Researcher: The surface in question is a stretch of helices and a connecting loop near the N-terminus of a bacterial KilA-N domain-containing protein, with charged and hydrophobic side chains intermixed. The binder is a nanobody, numbered sequentially along its chain.

The target sequence is: MIRNWLRTRDTIEFLGLWESIHNSNFNPVEFDGFRKEAGANAFTLSPSQWINKTHAIGIVSKSGRYGGTFAHSDIALEFASWISAEFKLYLIQDYKRLKSDENSRLSLNWNLNREIAKIKGL

The starting nanobody is: QVQLVESGGGLVQAGGSLRLSCAASGFTSPIYLMAWYRQAPGKEREWVAAISVKYGITKYADSVKGRFTISRDNAKNTVYLQMNSLKPEDTAVYYCYVSDRDSYWGQGTQVTVSA

Backbone model:
């Protein structure tokens, strides 16, 4: 699952953007190499290769009994959206709902300010 | 058509400075990365410095940290390499590298640092 996720160019571009924002030690040359190779039939990328080559911090690979691959919450949400079309649709719809609620509140405040200005002009 | 035009190479004494320029034109996709690589005779091409156009990150090879500075002019799609405190081991052909969806290389400019 994670290997198939890491093979896609969209995934690598998302990870690269996230690391560029949050990680001053991120290696953009290694990232660009992976970005260009992504999506090719022979391309594979493990979490360890990504971490070791780019100095990424958004994904962490731990060994041992309680080991595995761990991710920052932004990246975990992207992974969940990649796995589940239902989850991706939920996130999109919930974002649209929240923005619609915000726009309605801003429009109401603007209308109230206009009404107050009319009263003061009296 | 994509074109990369490099300039600024030459002969300089050790401890001196040079500034390389690479003007990039003809790109139909947004540029992701601009970089400098170098190749000394008998050696593999190695990266020197990179600037992420999209993400705003600069990175340097350990051998040049503190001596070289990469920068770019967004308005002109031009990348620069300011090379200070030059050493004989910096002698190489320096190549401009630019990527969008594809990779593009300049023809190279010779930098020679004499003892």
């Amino acid at each position: 699952m994670i290997r198939n996720w890491l093979r896609t160019r969209d995934t690598i571009e998302f990870l690269g953007l996230w690391e560029s924002i949050h990680n001053s030690n991120f290696n953009p040359v290694e990232f660009d190499g992976f970005r260009k190779e992504a999506g090719a039939n022979a391309f594979t990328l493990s979490p360890s290769q990504w971490i070791n080559k780019t100095h990424a911090i958004g994904i962490v690979s731990k060994s041992g009994r309680y080991g595995g691959t761990f991710a920052h919450s932004d990246i975990a949400l992207e992974f969940a959206s990649w796995i589940s079309a239902e989850f991706k649709l939920y996130l999109i719809q919930d974002y649209k709902r929240l923005k619609s609620d915000e726009n309605s509140r801003l429009s109401l405040n603007w209308n109230l300010n206009r009404e107050i200005a009319k009263i003061k002009g009296l | 058509q994509v074109q990369l035009v490099e300039s600024g190479g030459g002969l300089v004494q050790a401890g001196g400075s040079l500034r390389l320029s690479c003007a990039a034109s003809g790109f139909t996709s947004p540029i992701y990365l601009m970089a400098w690589y170098r190749q000394a005779p008998g050696k593999e091409r190695e990266w020197v410095a990179a600037i992420s156009v999209k993400y705003g990150i600069t990175k340097y090879a350990d051998s040049v940290k503190g001596r070289f500075t990469i920068s770019r002019d967004n308005a002109k799609n031009t990348v620069y390499l300011q090379m200070n405190s030059l050493k004989p081991e910096d002698t190489a052909v320096y190549y401009c590298y630019v990527s969008d969806r594809d990779s593009y290389w300049g023809q190279g400019t010779q930098v020679t640092v004499s003892a």

Modeller: Every structure and every conclusion about binding here is computed, not measured. Each design is compared with the parent sequence, meaning the best one so far.

Researcher: Take L33V+Y55Q+K59S, in the binder's CDR1 and CDR2. The starting nanobody has no dependable placement on the target, so the old residues have no assignable partners. Does predicted binding retain, exceed or fall short of the parent's level?

Modeller: It falls short. The placement stays uncertain, and the three substitutions cannot be judged separately.

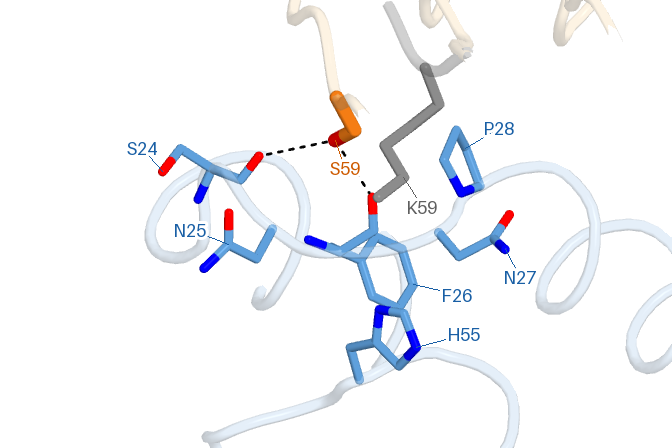
K59S is shown near target N25, F26, N27 and P28, with the old side chain gray, the new one orange and target residues blue. In every panel, a dashed line is a polar contact in that particular model; the discussion ignores those that don't recur across predictions.

Researcher: Does L33N alone, again with no known partners, favour or disfavour modelled binding?

Modeller: It disfavours it. A polar amide replaces a hydrophobic side chain, but there is no trustworthy interface to explain the result.

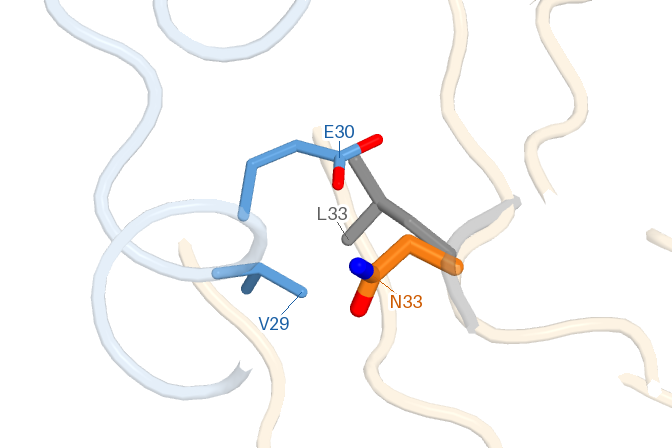
L33N is shown near target V29 and E30, with the old binder laid onto the new pose.

Researcher: Y55I swaps a CDR2 ring, its contacts unknown, for a branched aliphatic group. Does it reduce predicted affinity?

Modeller: No, that seems steady. The pose is still unresolved, and the parent stays.

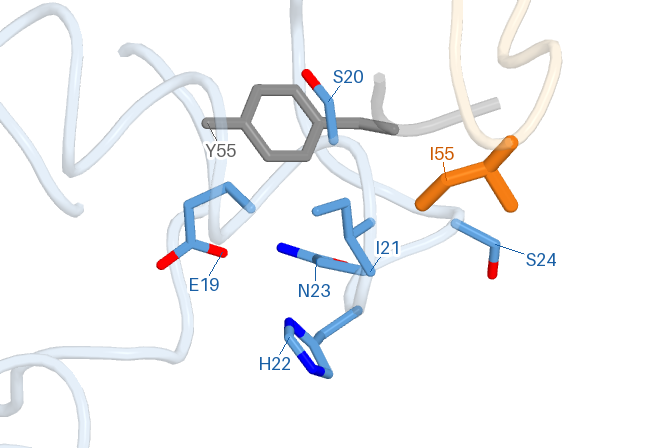
Y55I is shown near target E19 through S24, with the old binder laid onto the new pose.

Researcher: How does Y97L compare? This tyrosine, at the base of CDR3, also has no established partner.

Modeller: Its predicted binding falls short of the parent's. Leucine lacks the ring and hydroxyl, but with the docking unsettled, the cause is unclear.

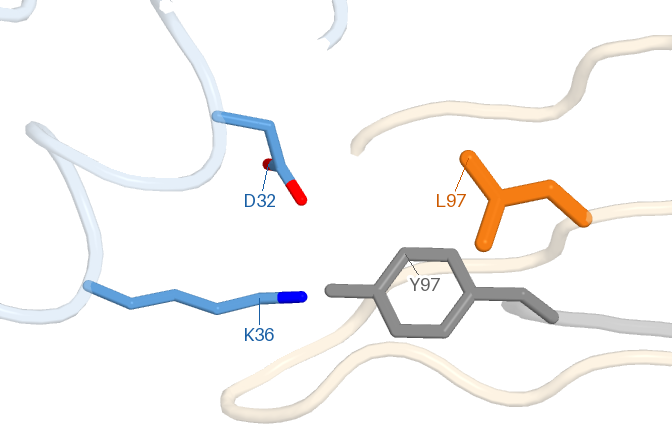
Y97L is shown with target D32 and K36.

Researcher: Does Y55E+I57L+S99Y, at CDR2 and CDR3 positions with no defined contacts, favour modelled binding?

Modeller: It disfavours it. No reliable complex emerges, and no single substitution can be blamed.

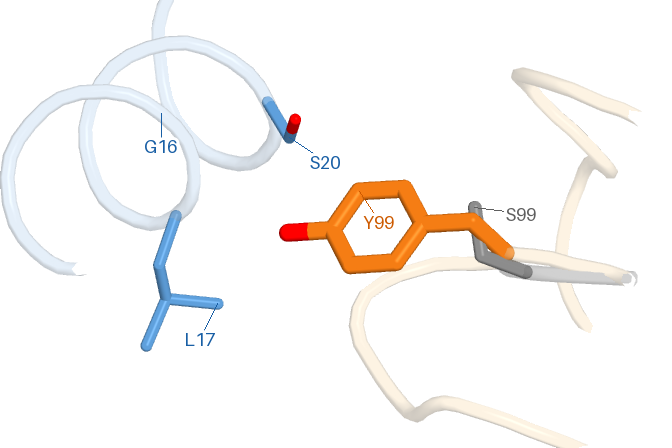
S99Y is shown near target G16, L17 and S20, with the old binder laid onto the new pose.

Researcher: R101E reverses a charge in CDR3, where the arginine has no assignable partner. Does it reduce predicted affinity?

Modeller: No, that seems to increase. A credible pose appears, with E101 forming a salt bridge to target R9. The old arginine would probably have been repelled there. R101E joins the parent sequence.

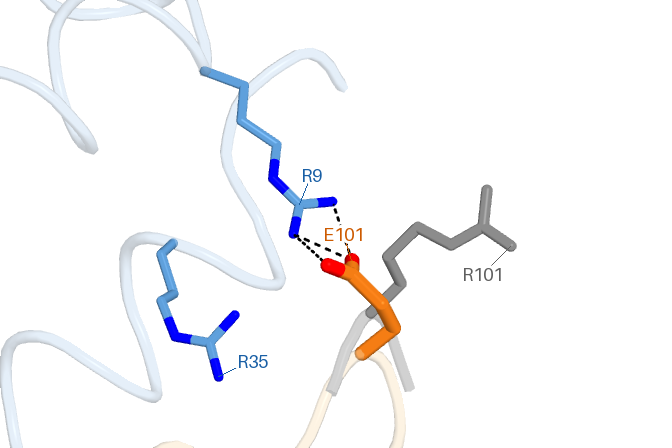
R101E is shown with target R9 and R35.

Researcher: Binder L33 now rests against target P28, V29 and D32. Does L33Y retain the parent's predicted binding?

Modeller: It falls short. Tyrosine keeps P28 and D32 but loses V29, and the nanobody shifts. Its Y37, W47 and A50 gain contacts, while its Y32 and S52 leave target P28 and its Y55 leaves target S20. The ring may be too bulky for a spot that suits leucine.

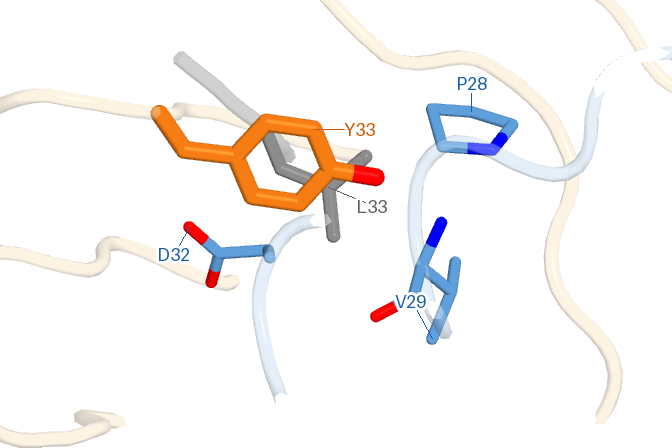
L33Y is shown with target P28, V29 and D32.

Researcher: Binder Y32, in CDR1, lies against target P28, F31, D32 and R35. Does Y32N favour modelled binding?

Modeller: It disfavours it. Asparagine hydrogen-bonds to target D32 and still meets R35, but gives up P28 and F31. Binder S52 and I57 lose contacts too. New polar links, from binder K54 to target E13 and binder Y97 to target K36, apparently do not make up for the lost packing.

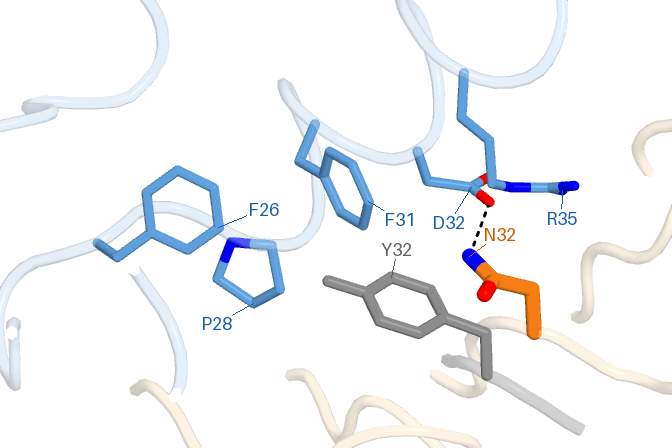
Y32N is shown with target F26, P28, F31, D32 and R35.

Researcher: In CDR3, S103 hydrogen-bonds to target K36. Does S103D reduce predicted affinity?

Modeller: Yes, that seems to decrease. Aspartate makes a salt bridge with K36, and binder Y97 bonds to the same lysine. However, binder Y32 and S52 lose target P28, and binder K59 loses its hydrogen bond to target N25. The local gain may cost too much elsewhere.

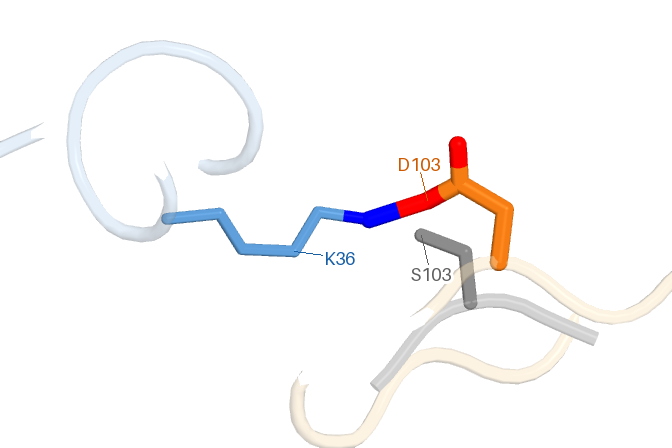
S103D is shown with target K36.

Researcher: Consider Y32N+S52D+S103D. Binder Y32 and S103 have the partners just described, and S52, in CDR2, touches target P28. How does predicted binding compare with the parent's?

Modeller: It exceeds it, and all three are carried forward. D52 forms a salt bridge with target R35, D103 forms one with target K36, and N32 only grazes target D32 and R35. The pose shifts, bringing framework Y37 onto target V29 and framework W47 onto target N27 and P28, while binder Y55 and I57 lose contacts. Two of these substitutions fare worse alone, so perhaps the smaller residue at 32 makes room for D52 to reach R35. Without a design carrying only S52D, the credit belongs to the combination.

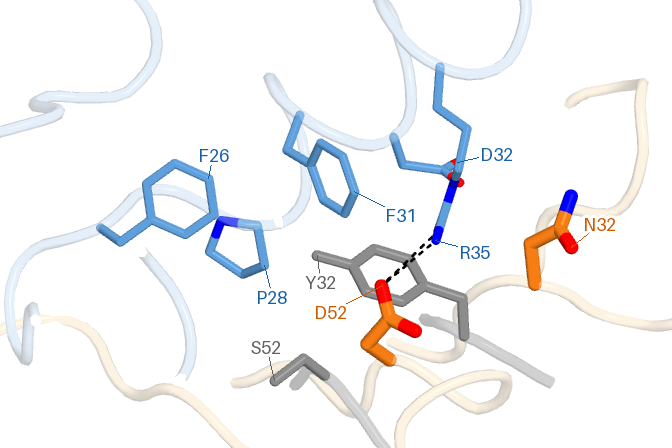
Y32N and S52D are shown with target F26, P28, F31, D32 and R35.

Researcher: Binder D102, in CDR3, just brushes target K36. Does D102S favour or disfavour modelled binding?

Modeller: Neither, it seems. Serine makes no lasting target contact, which suggests this charge contributes little. The parent keeps D102.

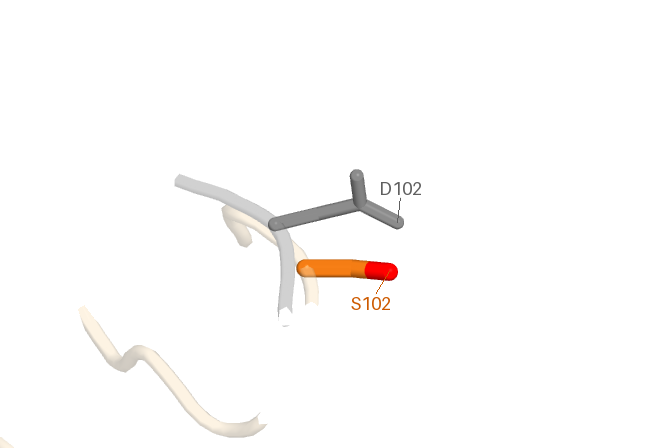
D102S is shown, with no target residue close enough to be drawn.

Researcher: Binder S99 hydrogen-bonds to both target D32 and K36. Does S99T reduce predicted affinity?

Modeller: Yes, that seems to decrease. Threonine keeps the bond to D32 but not K36. Binder N32, Y55 and I57 gain contacts, yet the framework's Y37 and W47 lose theirs on target N27, P28 and V29. The extra methyl may disturb a tight polar arrangement.

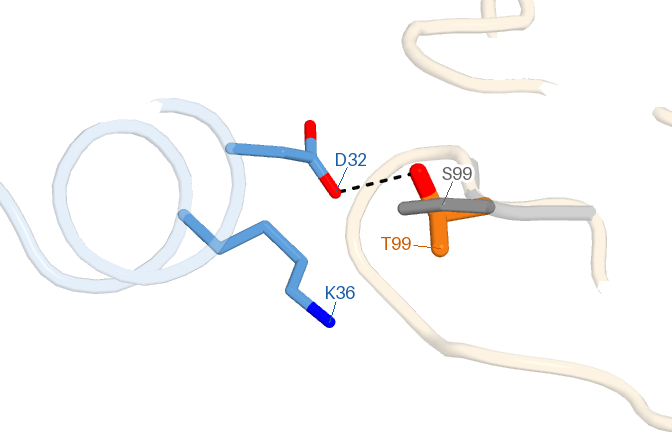
S99T is shown with target D32 and K36.

Researcher: Binder D52 pairs with target R35. Does D52H retain the parent's predicted binding?

Modeller: It falls short. Histidine leans on target P28 and F31 instead, and the same framework contacts disappear. Although the backbone of binder D100 picks up R35, the salt bridge is gone. This supports a role for the negative charge at 52.

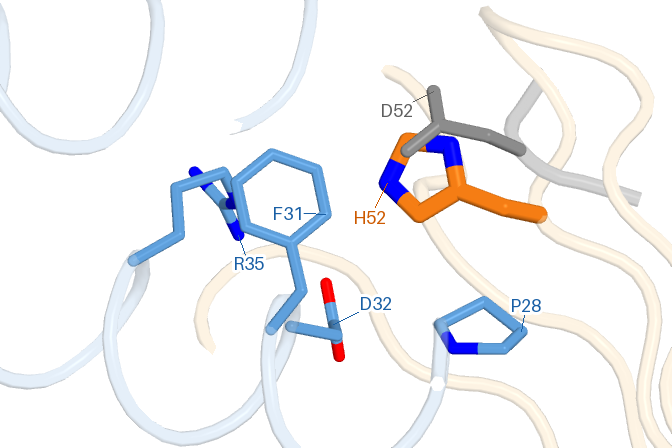
D52H is shown with target P28, F31, D32 and R35.

Researcher: In L33G+S99Y+D102E, the old leucine touches target P28 and D32, the serine bonds to target D32 and K36, and the aspartate grazes K36. Does the set favour modelled binding?

Modeller: It strongly disfavours it. G33 makes a backbone hydrogen bond to target D32, Y99 lies against target E30, G33 and F34, and E102 has no stable partner. The nanobody moves, gaining hydrogen bonds through its P30 and N32 but losing the Y37 and W47 contacts. Removing leucine while enlarging serine plausibly spoils the fit, though their effects cannot be separated.

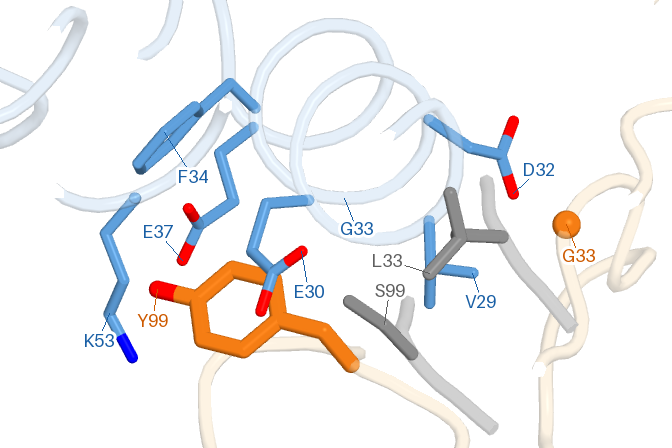
S99Y and L33G are shown near target V29, E30, D32, G33 and F34, with the old binder laid onto the new pose.

Researcher: Take K54Y+S99N+D102K. Binder K54, in CDR2, forms a salt bridge with target E13, S99 bonds to target D32 and K36, and D102 grazes K36. Does predicted affinity fall?

Modeller: Yes, it seems to fall sharply, and the nanobody no longer has a reliable placement. The set removes a salt bridge, alters the serine and puts a positive charge near target K36. Any of these could contribute.

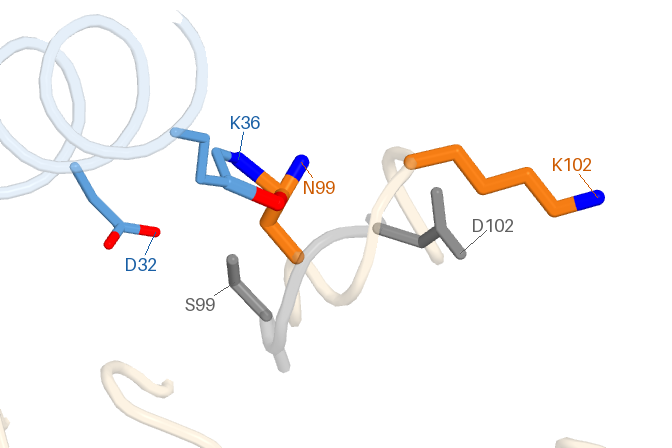
S99N and D102K are shown with target D32 and K36.

Researcher: Binder T58, in CDR2, has no persistent target contact. How does T58P compare with the parent?

Modeller: Its predicted binding exceeds the parent's, so it is kept. Proline has no steady partner either, though binder N32 now settles against target R35. The contacts explain little here; proline may stiffen the backbone in a useful shape.

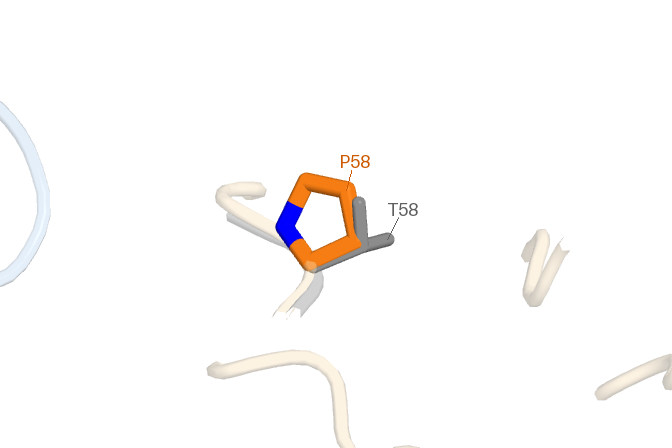
T58P is shown, with no target residue close enough to be drawn.

Researcher: In this parent, binder Y55 hydrogen-bonds to target E13 and touches target L17. Does Y55I favour modelled binding?

Modeller: It favours it, and is carried forward. Isoleucine gives up the hydrogen bond but nestles against target L17, S20 and F31, a largely hydrophobic patch that seems to suit it. The same substitution makes little difference in the starting nanobody, perhaps because it needs a settled pose to reach that patch.

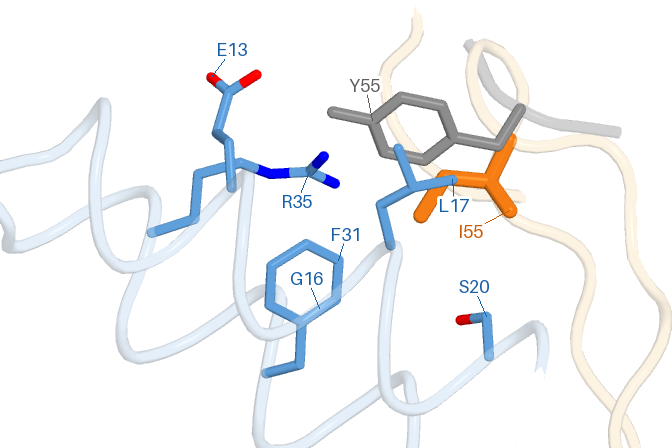
Y55I is shown with target E13, G16, L17, S20, F31 and R35.

Researcher: Which design is best overall?

Modeller: The one carrying Y32N+S52D+Y55I+T58P+R101E+S103D. It is predicted to bind far better than the start, with a confidently modelled interface.

Its sequence is: QVQLVESGGGLVQAGGSLRLSCAASGFTSPINLMAWYRQAPGKEREWVAAIDVKIGIPKYADSVKGRFTISRDNAKNTVYLQMNSLKPEDTAVYYCYVSDEDDYWGQGTQVTVSA

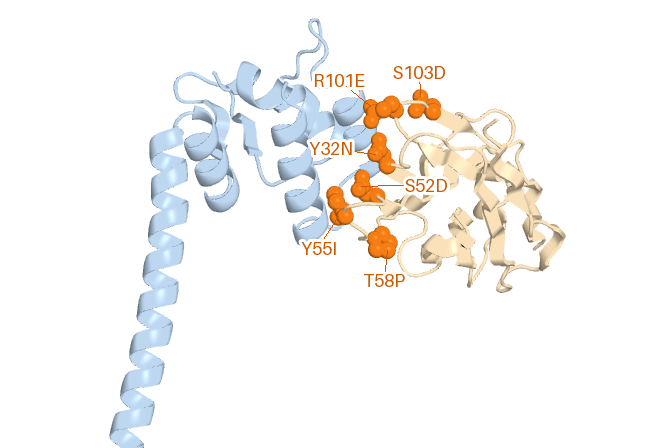
The whole final complex is shown, with the target pale blue, the binder pale orange and side chains that differ from the start as orange spheres.

Researcher: What does this target want from a binder?

Modeller: The predictions favour complementary charges around two hydrophobic contacts. Acidic residues at binder 101, 52 and 103 meet target R9, R35 and K36, while binder K54 meets target E13. D52 and D103 arrive together with N32, and D52 is tolerated despite lying near the like-charged target D32.

Target P28 and V29 take hydrophobic side chains from binder L33, Y37, W47 and A50. Binder I55 covers target L17, S20 and F31, with binder I57 alongside on S20 and I21. Small, polar S99 links target D32 and K36, binder Y97 also bonds to K36, and binder K59 and K65 hydrogen-bond to the target between S20 and N25. Proline is favoured at binder 58, and 102 tolerates serine.

The predictions argue against arginine at binder 101, tyrosine or asparagine at 33, histidine at 52, and anything larger than serine at 99. They also caution against gaining a polar bond at the expense of packing around target P28.